A phenylalanine projects from a helix of the energy transducer TonB, close to the edge of a β-sheet, and it marks the site we are looking at. This TonB, possibly just one domain of it, comes from an unclassified Massilia, and the binder is a 72-residue miniprotein. Every structure and outcome here is computed, and none is measured.

Here is the target: MSRFEGFNRAGMLGLAALLAAGCAQMPEAPKAPDVRTKAVADFNTCAKPVYPQEARRFEQTGTVMLSFLIGTDGKVADSKILKSSGFRSLDQAAVVGISKCQFKPATLNGVPEQAWMQMQYVWTLQ

And here is the starting binder: QKKTLDELVEEYFKDEDEQTKEIARKVAQWQFDKGQAIFPTFDENDSIEEKMKKGEKFQKKIKKIVKKYKKQ

The predicted pose of the binder on its target:
Amino acid sequence: MSRFEGFNRAGMLGLAALLAAGCAQMPEAPKAPDVRTKAVADFNTCAKPVYPQEARRFEQTGTVMLSFLIGTDGKVADSKILKSSGFRSLDQAAVVGISKCQFKPATLNGVPEQAWMQMQYVWTLQ
Amino acid sequence: QKKTLDELVEEYFKDEDEQTKEIARKVAQWQFDKGQAIFPTFDENDSIEEKMKKGEKFQKKIKKIVKKYKKQ
Repeated sequence: MSRFEGFNRAGMLGLAALLAAGCAQMPEAPKAPDVRTKAVADFNTCAKPVYPQEARRFEQTGTVMLSFLIGTDGKVADSKILKSSGFRSLDQAAVVGISKCQFKPATLNGVPEQAWMQMQYVWTLQ
Repeated sequence: QKKTLDELVEEYFKDEDEQTKEIARKVAQWQFDKGQAIFPTFDENDSIEEKMKKGEKFQKKIKKIVKKYKKQ
């Protein structure tokens, strides 16, 4: 049934003409949108950032906003402090601890790529 | 009646999408195990200040969940 539909009198002539005339002349298809996924931390692999002893003693707390460059291997390749907690020791301790995490890398069309990822760390006393 | 940590996350995050709930489950478990939490920002187009406000609200909810779980 489907073979005869593809082989009908008009279809066969049109098919042959299209293949012969159209293979090099077909309009370029619209580009499909890229599919991106973001990096995701594997929290089971993260070391607890170590509360600096003096920061704990003086009850320093705060939120640090960070950005990490996540490589295709899922490891941290670089880091930035986007907004300080107000205390350099807390900021640095968060960077050190989180840099030990493994990540699932970002992807472009299913292929891992290096990408920046923003994260927060909230220093609280328990 | 005791609830699992995941059940508490589902309860407290019931109005959120599944991606947010999945992050919350992982962060709650990590905070219970390690006492501190890291988490991604949720809305990349927000200002840094808005991202921090949303993150602090998220963390307060996680803290409530972990505290309730420990009390059971």

I always identify the target's residues as such; the others are the binder's. In the starting model, a short binder strand pairs with the target's sheet at Q120. Helix 2 covers target F43, while helix 3 rests against target T63, M65 and K83.

## Round 1

We score A37F, F39R and Q59H. The verdict is a predicted gain, and all three carry forward. In the strand, A37 only grazes target Y121, whereas F37 lies against target V122 and forms a backbone hydrogen bond with it. R39 keeps the old pairing with target Q120, and H59 in helix 3 loosens its touch on target V122. Longer strand pairing may explain the gain, though the whole pose also shifts.

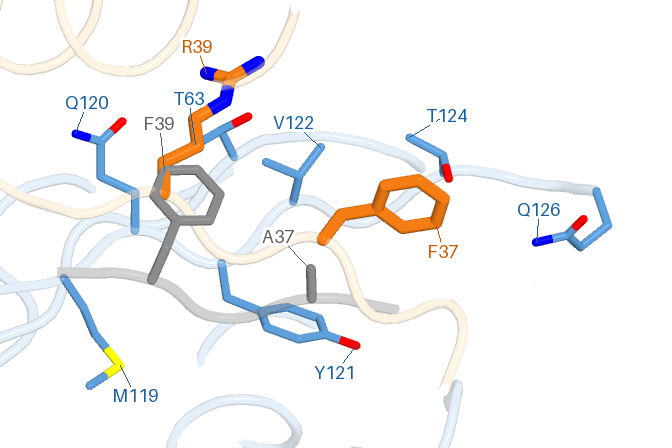
F39R and A37F near target Q120, Y121 and V122, with old side chains gray, new ones orange and target residues blue. These views use one predicted model apiece and draw its polar contacts as dashes; the text counts only contacts that most of the models share.

## Round 2

What I38R, T41D and I48V produce is much weaker predicted binding. The variant cannot be placed reliably, so we have only the old contacts to go on. Strand residue I38 lies against target F43 and Y121, an aromatic pocket that probably resists a charge. Trimming I48 in helix 3 could also cost contact with target M65 and K83.

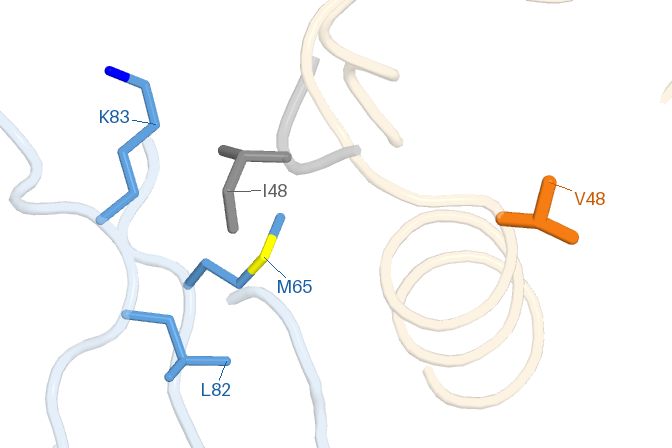
I48V laid onto the earlier pose, beside target M65, L82 and K83.

## Round 3

If W30N, E44D and I48M are tested, they should come out far behind the running best. No dependable complex emerges. W30 in helix 2 covers target F43 and C46, a greasy surface that a small, polar asparagine would probably leave bare, though we cannot separate that from the other substitutions.

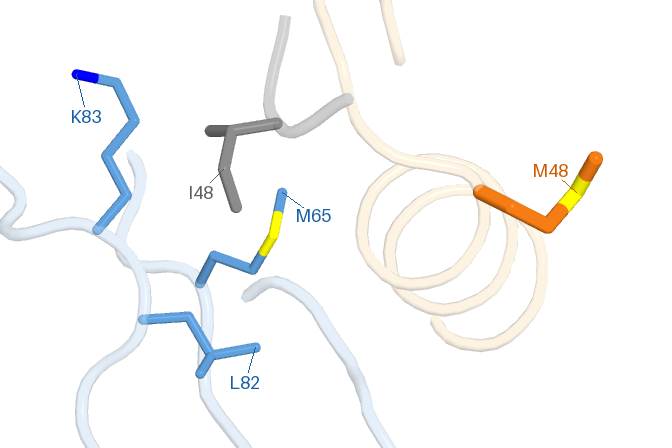
I48M laid onto the earlier pose, beside target M65, L82 and K83.

## Round 4

In our screen, K34W, Q36N and I48E are predicted to weaken binding sharply, and the binder's placement becomes uncertain. K34 and Q36, where helix 2 turns into a loop, sit by target K48. Meanwhile, glutamate replacing I48 might suit target K83 but would put a charge against target M65.

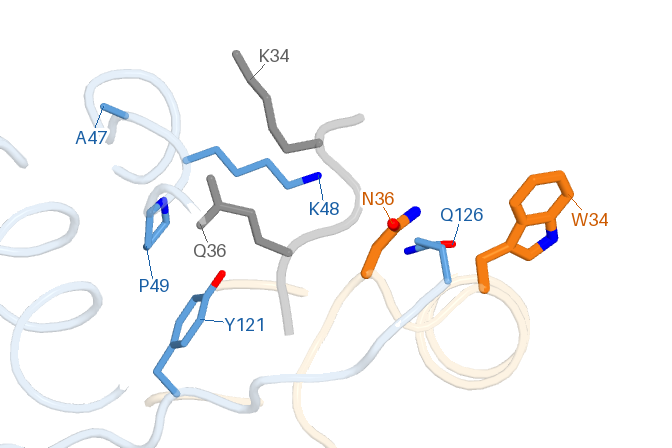
K34W and Q36N laid onto the earlier pose, near target K48 and Y121.

## Round 5

Next come Q19E, I38M and T41S, which strengthen predicted binding and join the running best. I38 touches target F43 and Y121; M38 keeps both and adds target C46, I98 and M119. A long, flexible side chain seems to fill this pocket better than a branched one, although it does not arrive alone. E19 and S41 make only glancing contacts.

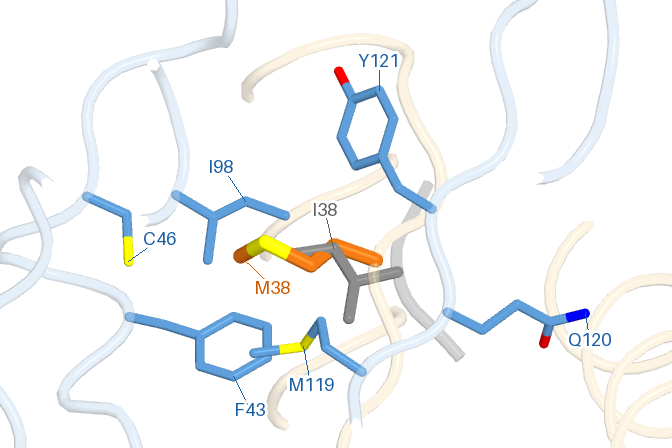
I38M among target F43, C46, I98, M119 and Y121.

## Round 6

If K34Q, Q36I and F42R are made, the binder is expected to bind much worse. Q34 loses the backbone hydrogen bond to target K48. Isoleucine cannot reproduce the hydrogen bonds from Q36 to target Y121 and T124, and loop residue 42 loses its faint touch on target K38. The missing polar links are a plausible cause.

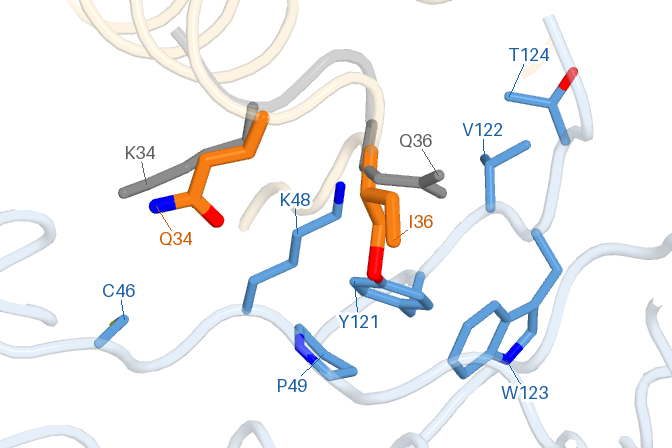
Q36I and K34Q near target K48, Y121 and T124.

## Round 7

We score F37N, P40L and M52W, and the verdict is a large predicted loss, with no trustworthy pose. In the running best, F37 meets target V122, P40 meets target M119, and M52 in helix 3 nestles among target T63, M65 and K83. Asparagine offers less nonpolar surface, and tryptophan may be too bulky.

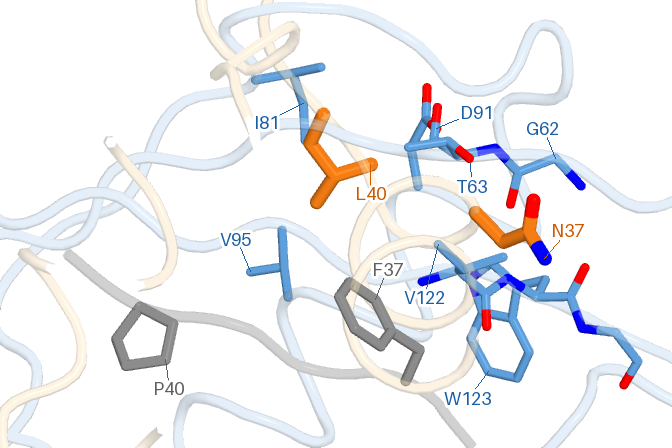
F37N and P40L laid onto the earlier pose, with target T63, V122 and W123.

## Round 8

What Q36P, M38I and R39F produce is far weaker modelled binding. P36 gives up the hydrogen bonds to target Y121 and T124, and I38 no longer reaches target I98 or M119. F39 adds side-chain contact with target Q120 and V122, but the backbone bond from F37 to target V122 disappears, perhaps because proline distorts the entry to the strand.

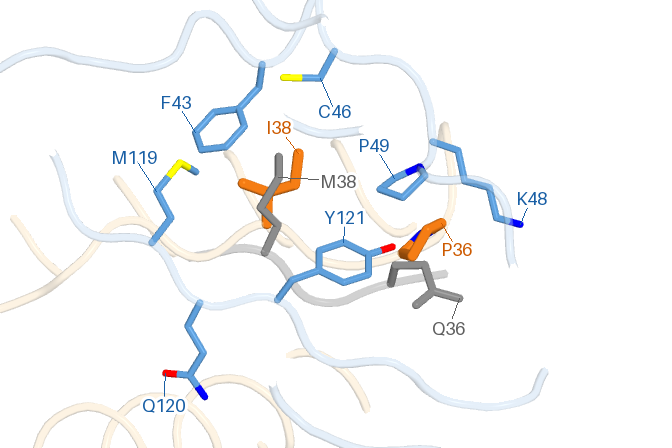
M38I and Q36P near target F43, K48, M119 and Y121.

## Round 9

Tested alone, N45D should come out ahead of the running best, so we keep it. This loop position has no lasting contact with the target as either residue, and the contacts do not explain the gain.

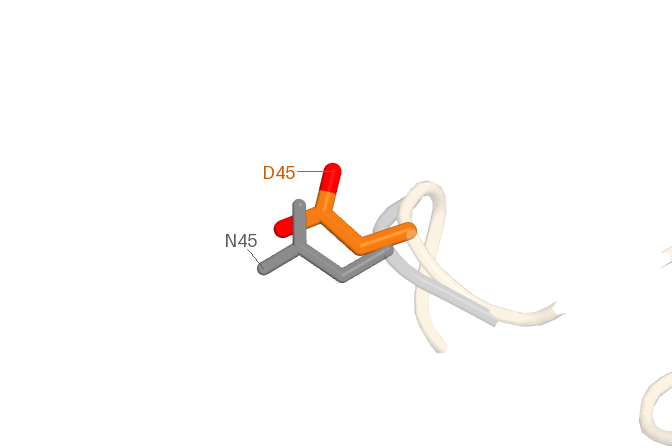
N45D, with no target residue near enough to draw.

## Round 10

In our screen, P40F, M52E and H59W are predicted to weaken binding greatly, leaving the complex unresolved. P40 now touches target F43 and H59 touches target V122, so larger rings could crowd both spots. Glutamate would also replace the nonpolar contact of M52 with a charge beside target M65.

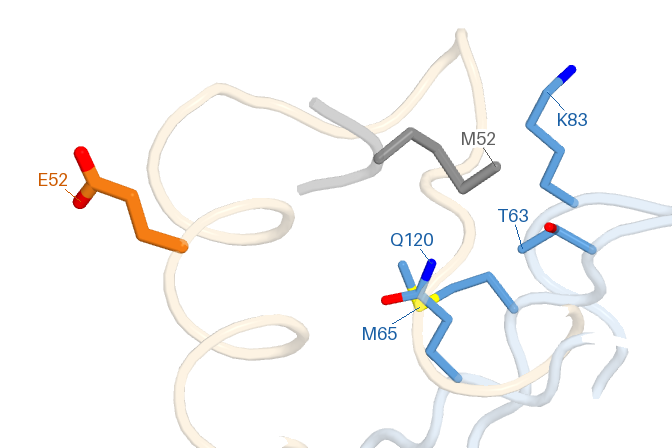
M52E laid onto the earlier pose, beside target T63, M65 and K83.

## Round 11

Now K26Q, G35A and E44D: they weaken predicted binding severely, and no reliable pose remains. K26 in helix 2 leans on target F43, while E44 has no regular partner. G35 skims target T124 from a loop that may need glycine's backbone freedom, but that is conjecture.

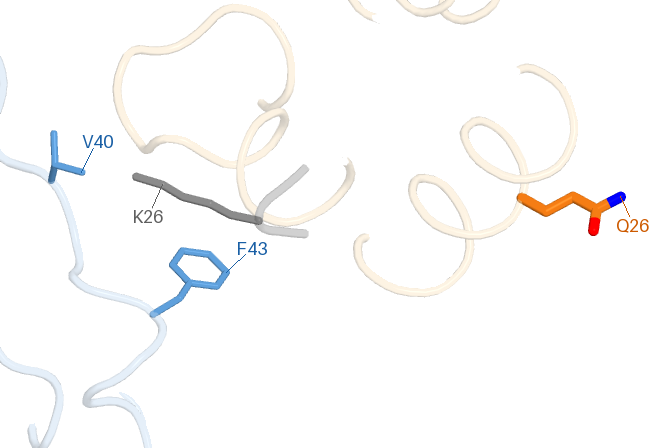
K26Q laid onto the earlier pose, near target V40 and F43.

## Round 12

If E19D, V27K and K34D are made, the binder is expected to bind far worse. All lie in helix 2. The shorter D19 loses the salt bridge that E19 by now makes with target K38, and D34 trades its backbone hydrogen bond to target K48 for a salt bridge. K27 still touches target F43, but W30 no longer does. One new ion pair apparently cannot cover those losses.

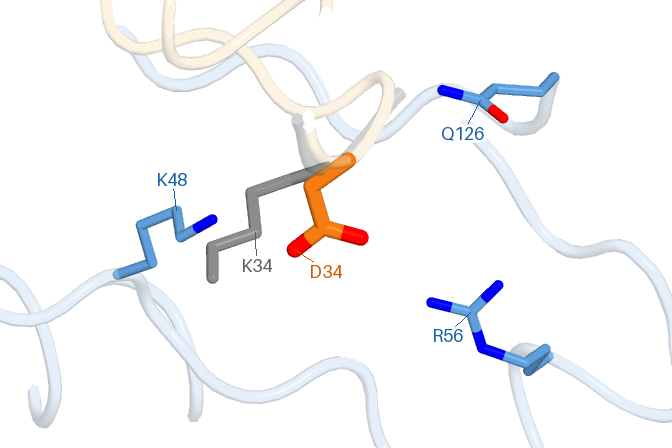
K34D near target K48, with the old binder laid onto the new pose.

## Round 13

We score K68E. The verdict is a large predicted loss, and the binder can no longer be placed with confidence. K68 in helix 3 has no stable target contact, so the interface offers no explanation. If one such charge reversal can do this, we should be cautious about assigning blame in the other rounds.

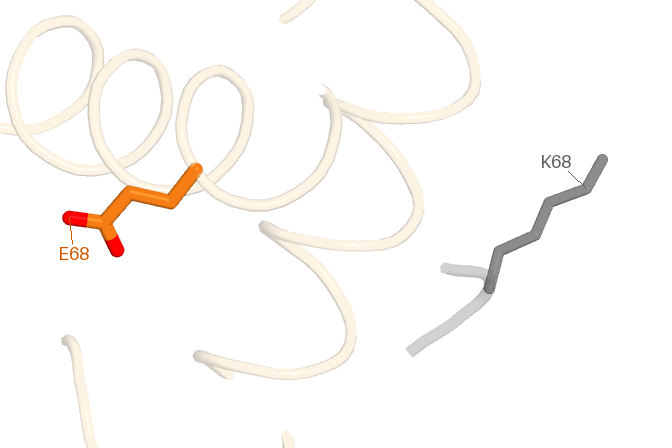
K68E laid onto the earlier pose, with no target residue near enough to draw.

## Round 14

What W30E, F37M and M52W produce is much weaker predicted binding, without a credible complex. Glutamate removes the broad ring that W30 spreads over target F43, C46 and K48. Methionine changes the contact with target V122, and tryptophan may again crowd the space by target M65.

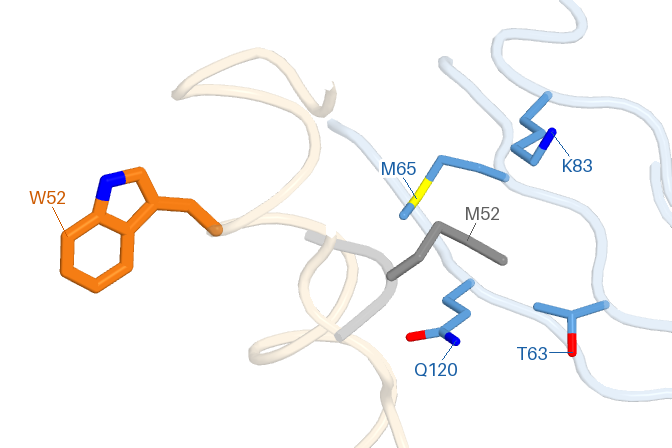
M52W laid onto the earlier pose, beside target T63, M65 and K83.

## Round 15

If K26V, Q36M and F37I are tested, they should come out behind the running best. V26 still touches target F43, and I37 preserves the pairing with target V122. M36 lies along target A47, K48, P49 and Y121 but forfeits the hydrogen bonds to target T124, while W30 and K34 lose hold of target K48. Extra nonpolar contact seems a poor exchange here.

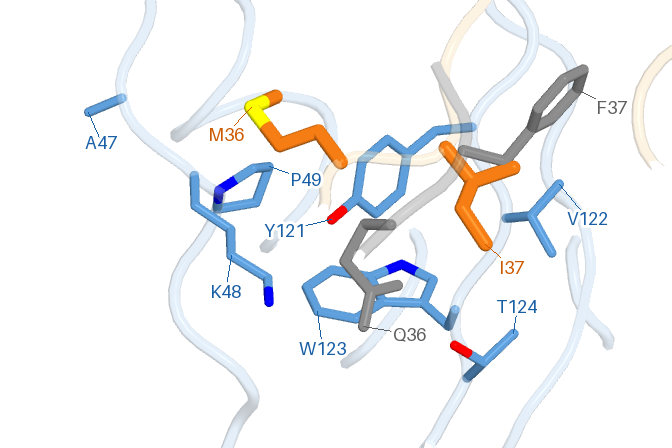
Q36M and F37I near target K48, P49, Y121, V122 and T124.

## Round 16

In our screen, W30R, S41V and K51I are predicted to weaken binding drastically, with no settled pose. Arginine puts a charge where W30 covers target F43 and C46. S41 currently pairs its backbone with target Q118, and K51 in helix 3 hydrogen-bonds to the same residue, which isoleucine's side chain cannot do.

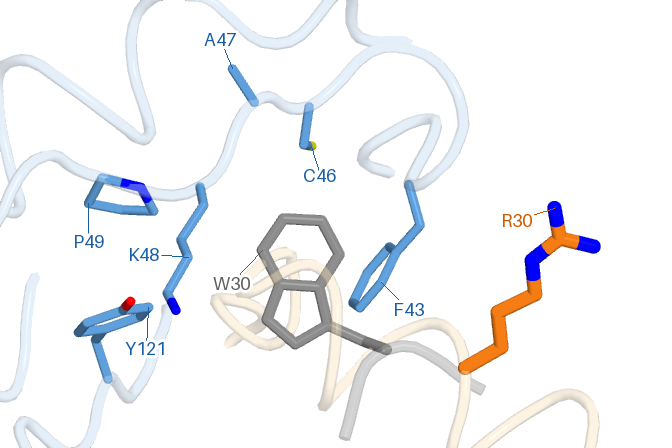
W30R laid onto the earlier pose, near target F43, C46 and K48.

## Round 17

Then F37I, M38N and K51N, which greatly weaken predicted binding and leave the pose in doubt. We have seen I37 keep its pairing, so suspicion falls more on the asparagines. One is short and polar for the pocket around target F43 and I98; the other may not reach target Q118.

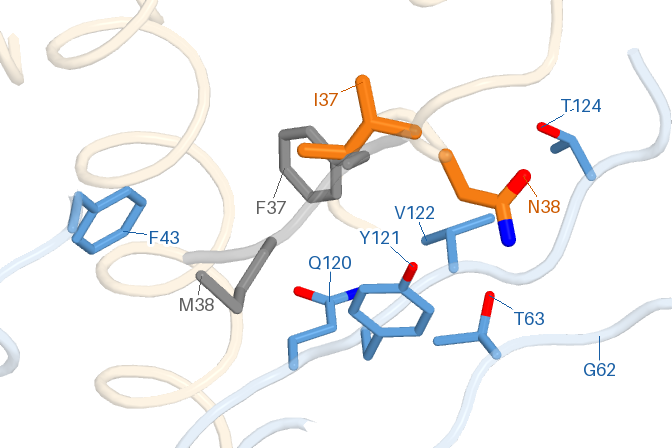
M38N and F37I laid onto the earlier pose, near target F43, Y121 and V122.

## Round 18

If F37Y, P40T and K51Q are made, the binder is expected to bind about equally well, and the running best stands. Y37 retains the pairing with target V122, and Q51 the hydrogen bond to target Q118. T40 extends from target F43 to target M117 and M119, while S41 loses its backbone bond. Gains and losses may simply cancel.

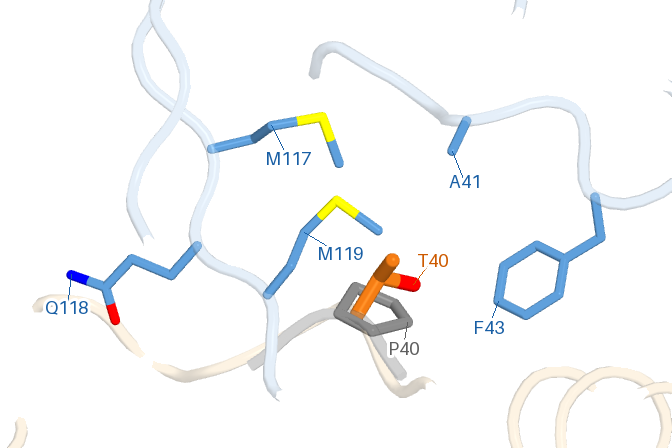
T40 replacing proline (P40T) beside target F43, M117 and M119.

## Round 19

We score L5I, R25K and K34H. The verdict is a predicted gain, and we keep them. Positions 5 and 25, in helices 1 and 2, stay clear of the target, and H34 holds target K48 just as lysine does. G35 gains a backbone hydrogen bond to target T124, and F42 settles against target K38. Those additions may help, but no single substitution can claim them.

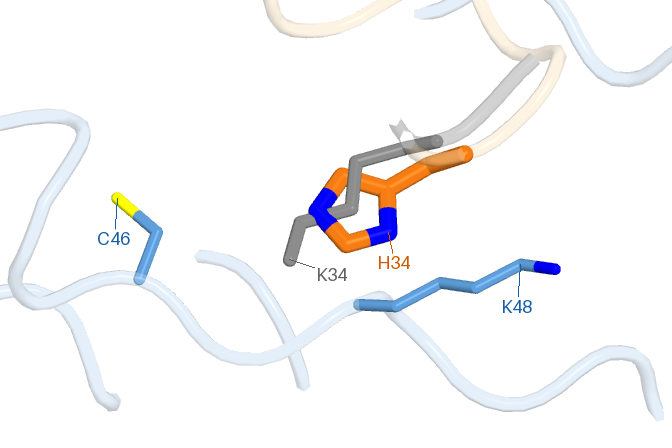
K34H beside target C46 and K48.

## What the target wants

That last design is the best overall, predicted to bind far better than the start, with a confidently modelled interface.

Its sequence is: QKKTIDELVEEYFKDEDEETKEIAKKVAQWQFDHGQFMRPSFDEDDSIEEKMKKGEKFHKKIKKIVKKYKKQ

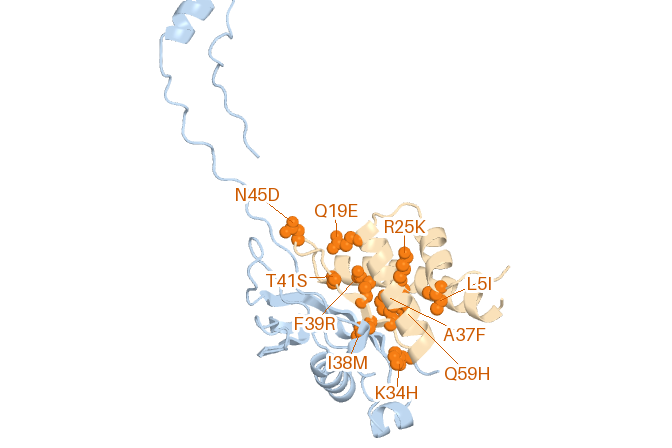
The final complex, with the target pale blue, the binder pale orange and side chains that differ from the start as orange spheres.

The predictions favor a strand whose backbone at 37, 39 and 41 pairs with target V122, Q120 and Q118, with an aromatic ring at 37. They favor methionine at 38, reaching into the pocket of target F43, C46, I98, M119 and Y121, and tryptophan at 30, covering target F43 and C46.

Around that core, they favor histidine or lysine at 34 against target K48, and glycine then glutamine at 35 and 36 to hydrogen-bond with target T124. In helix 3, they favor nonpolar I48 and M52 by target K83 and M65, with a long hydrogen-bonding side chain at 51 for target Q118.

They disfavor charged or small polar residues at 30 and 38, nonpolar ones at 36, and bulk or charge at 52, though all these lessons come from grouped substitutions. The only isolated effects lie away from the interface, where the predictions favor aspartate at 45 and argue against glutamate at 68.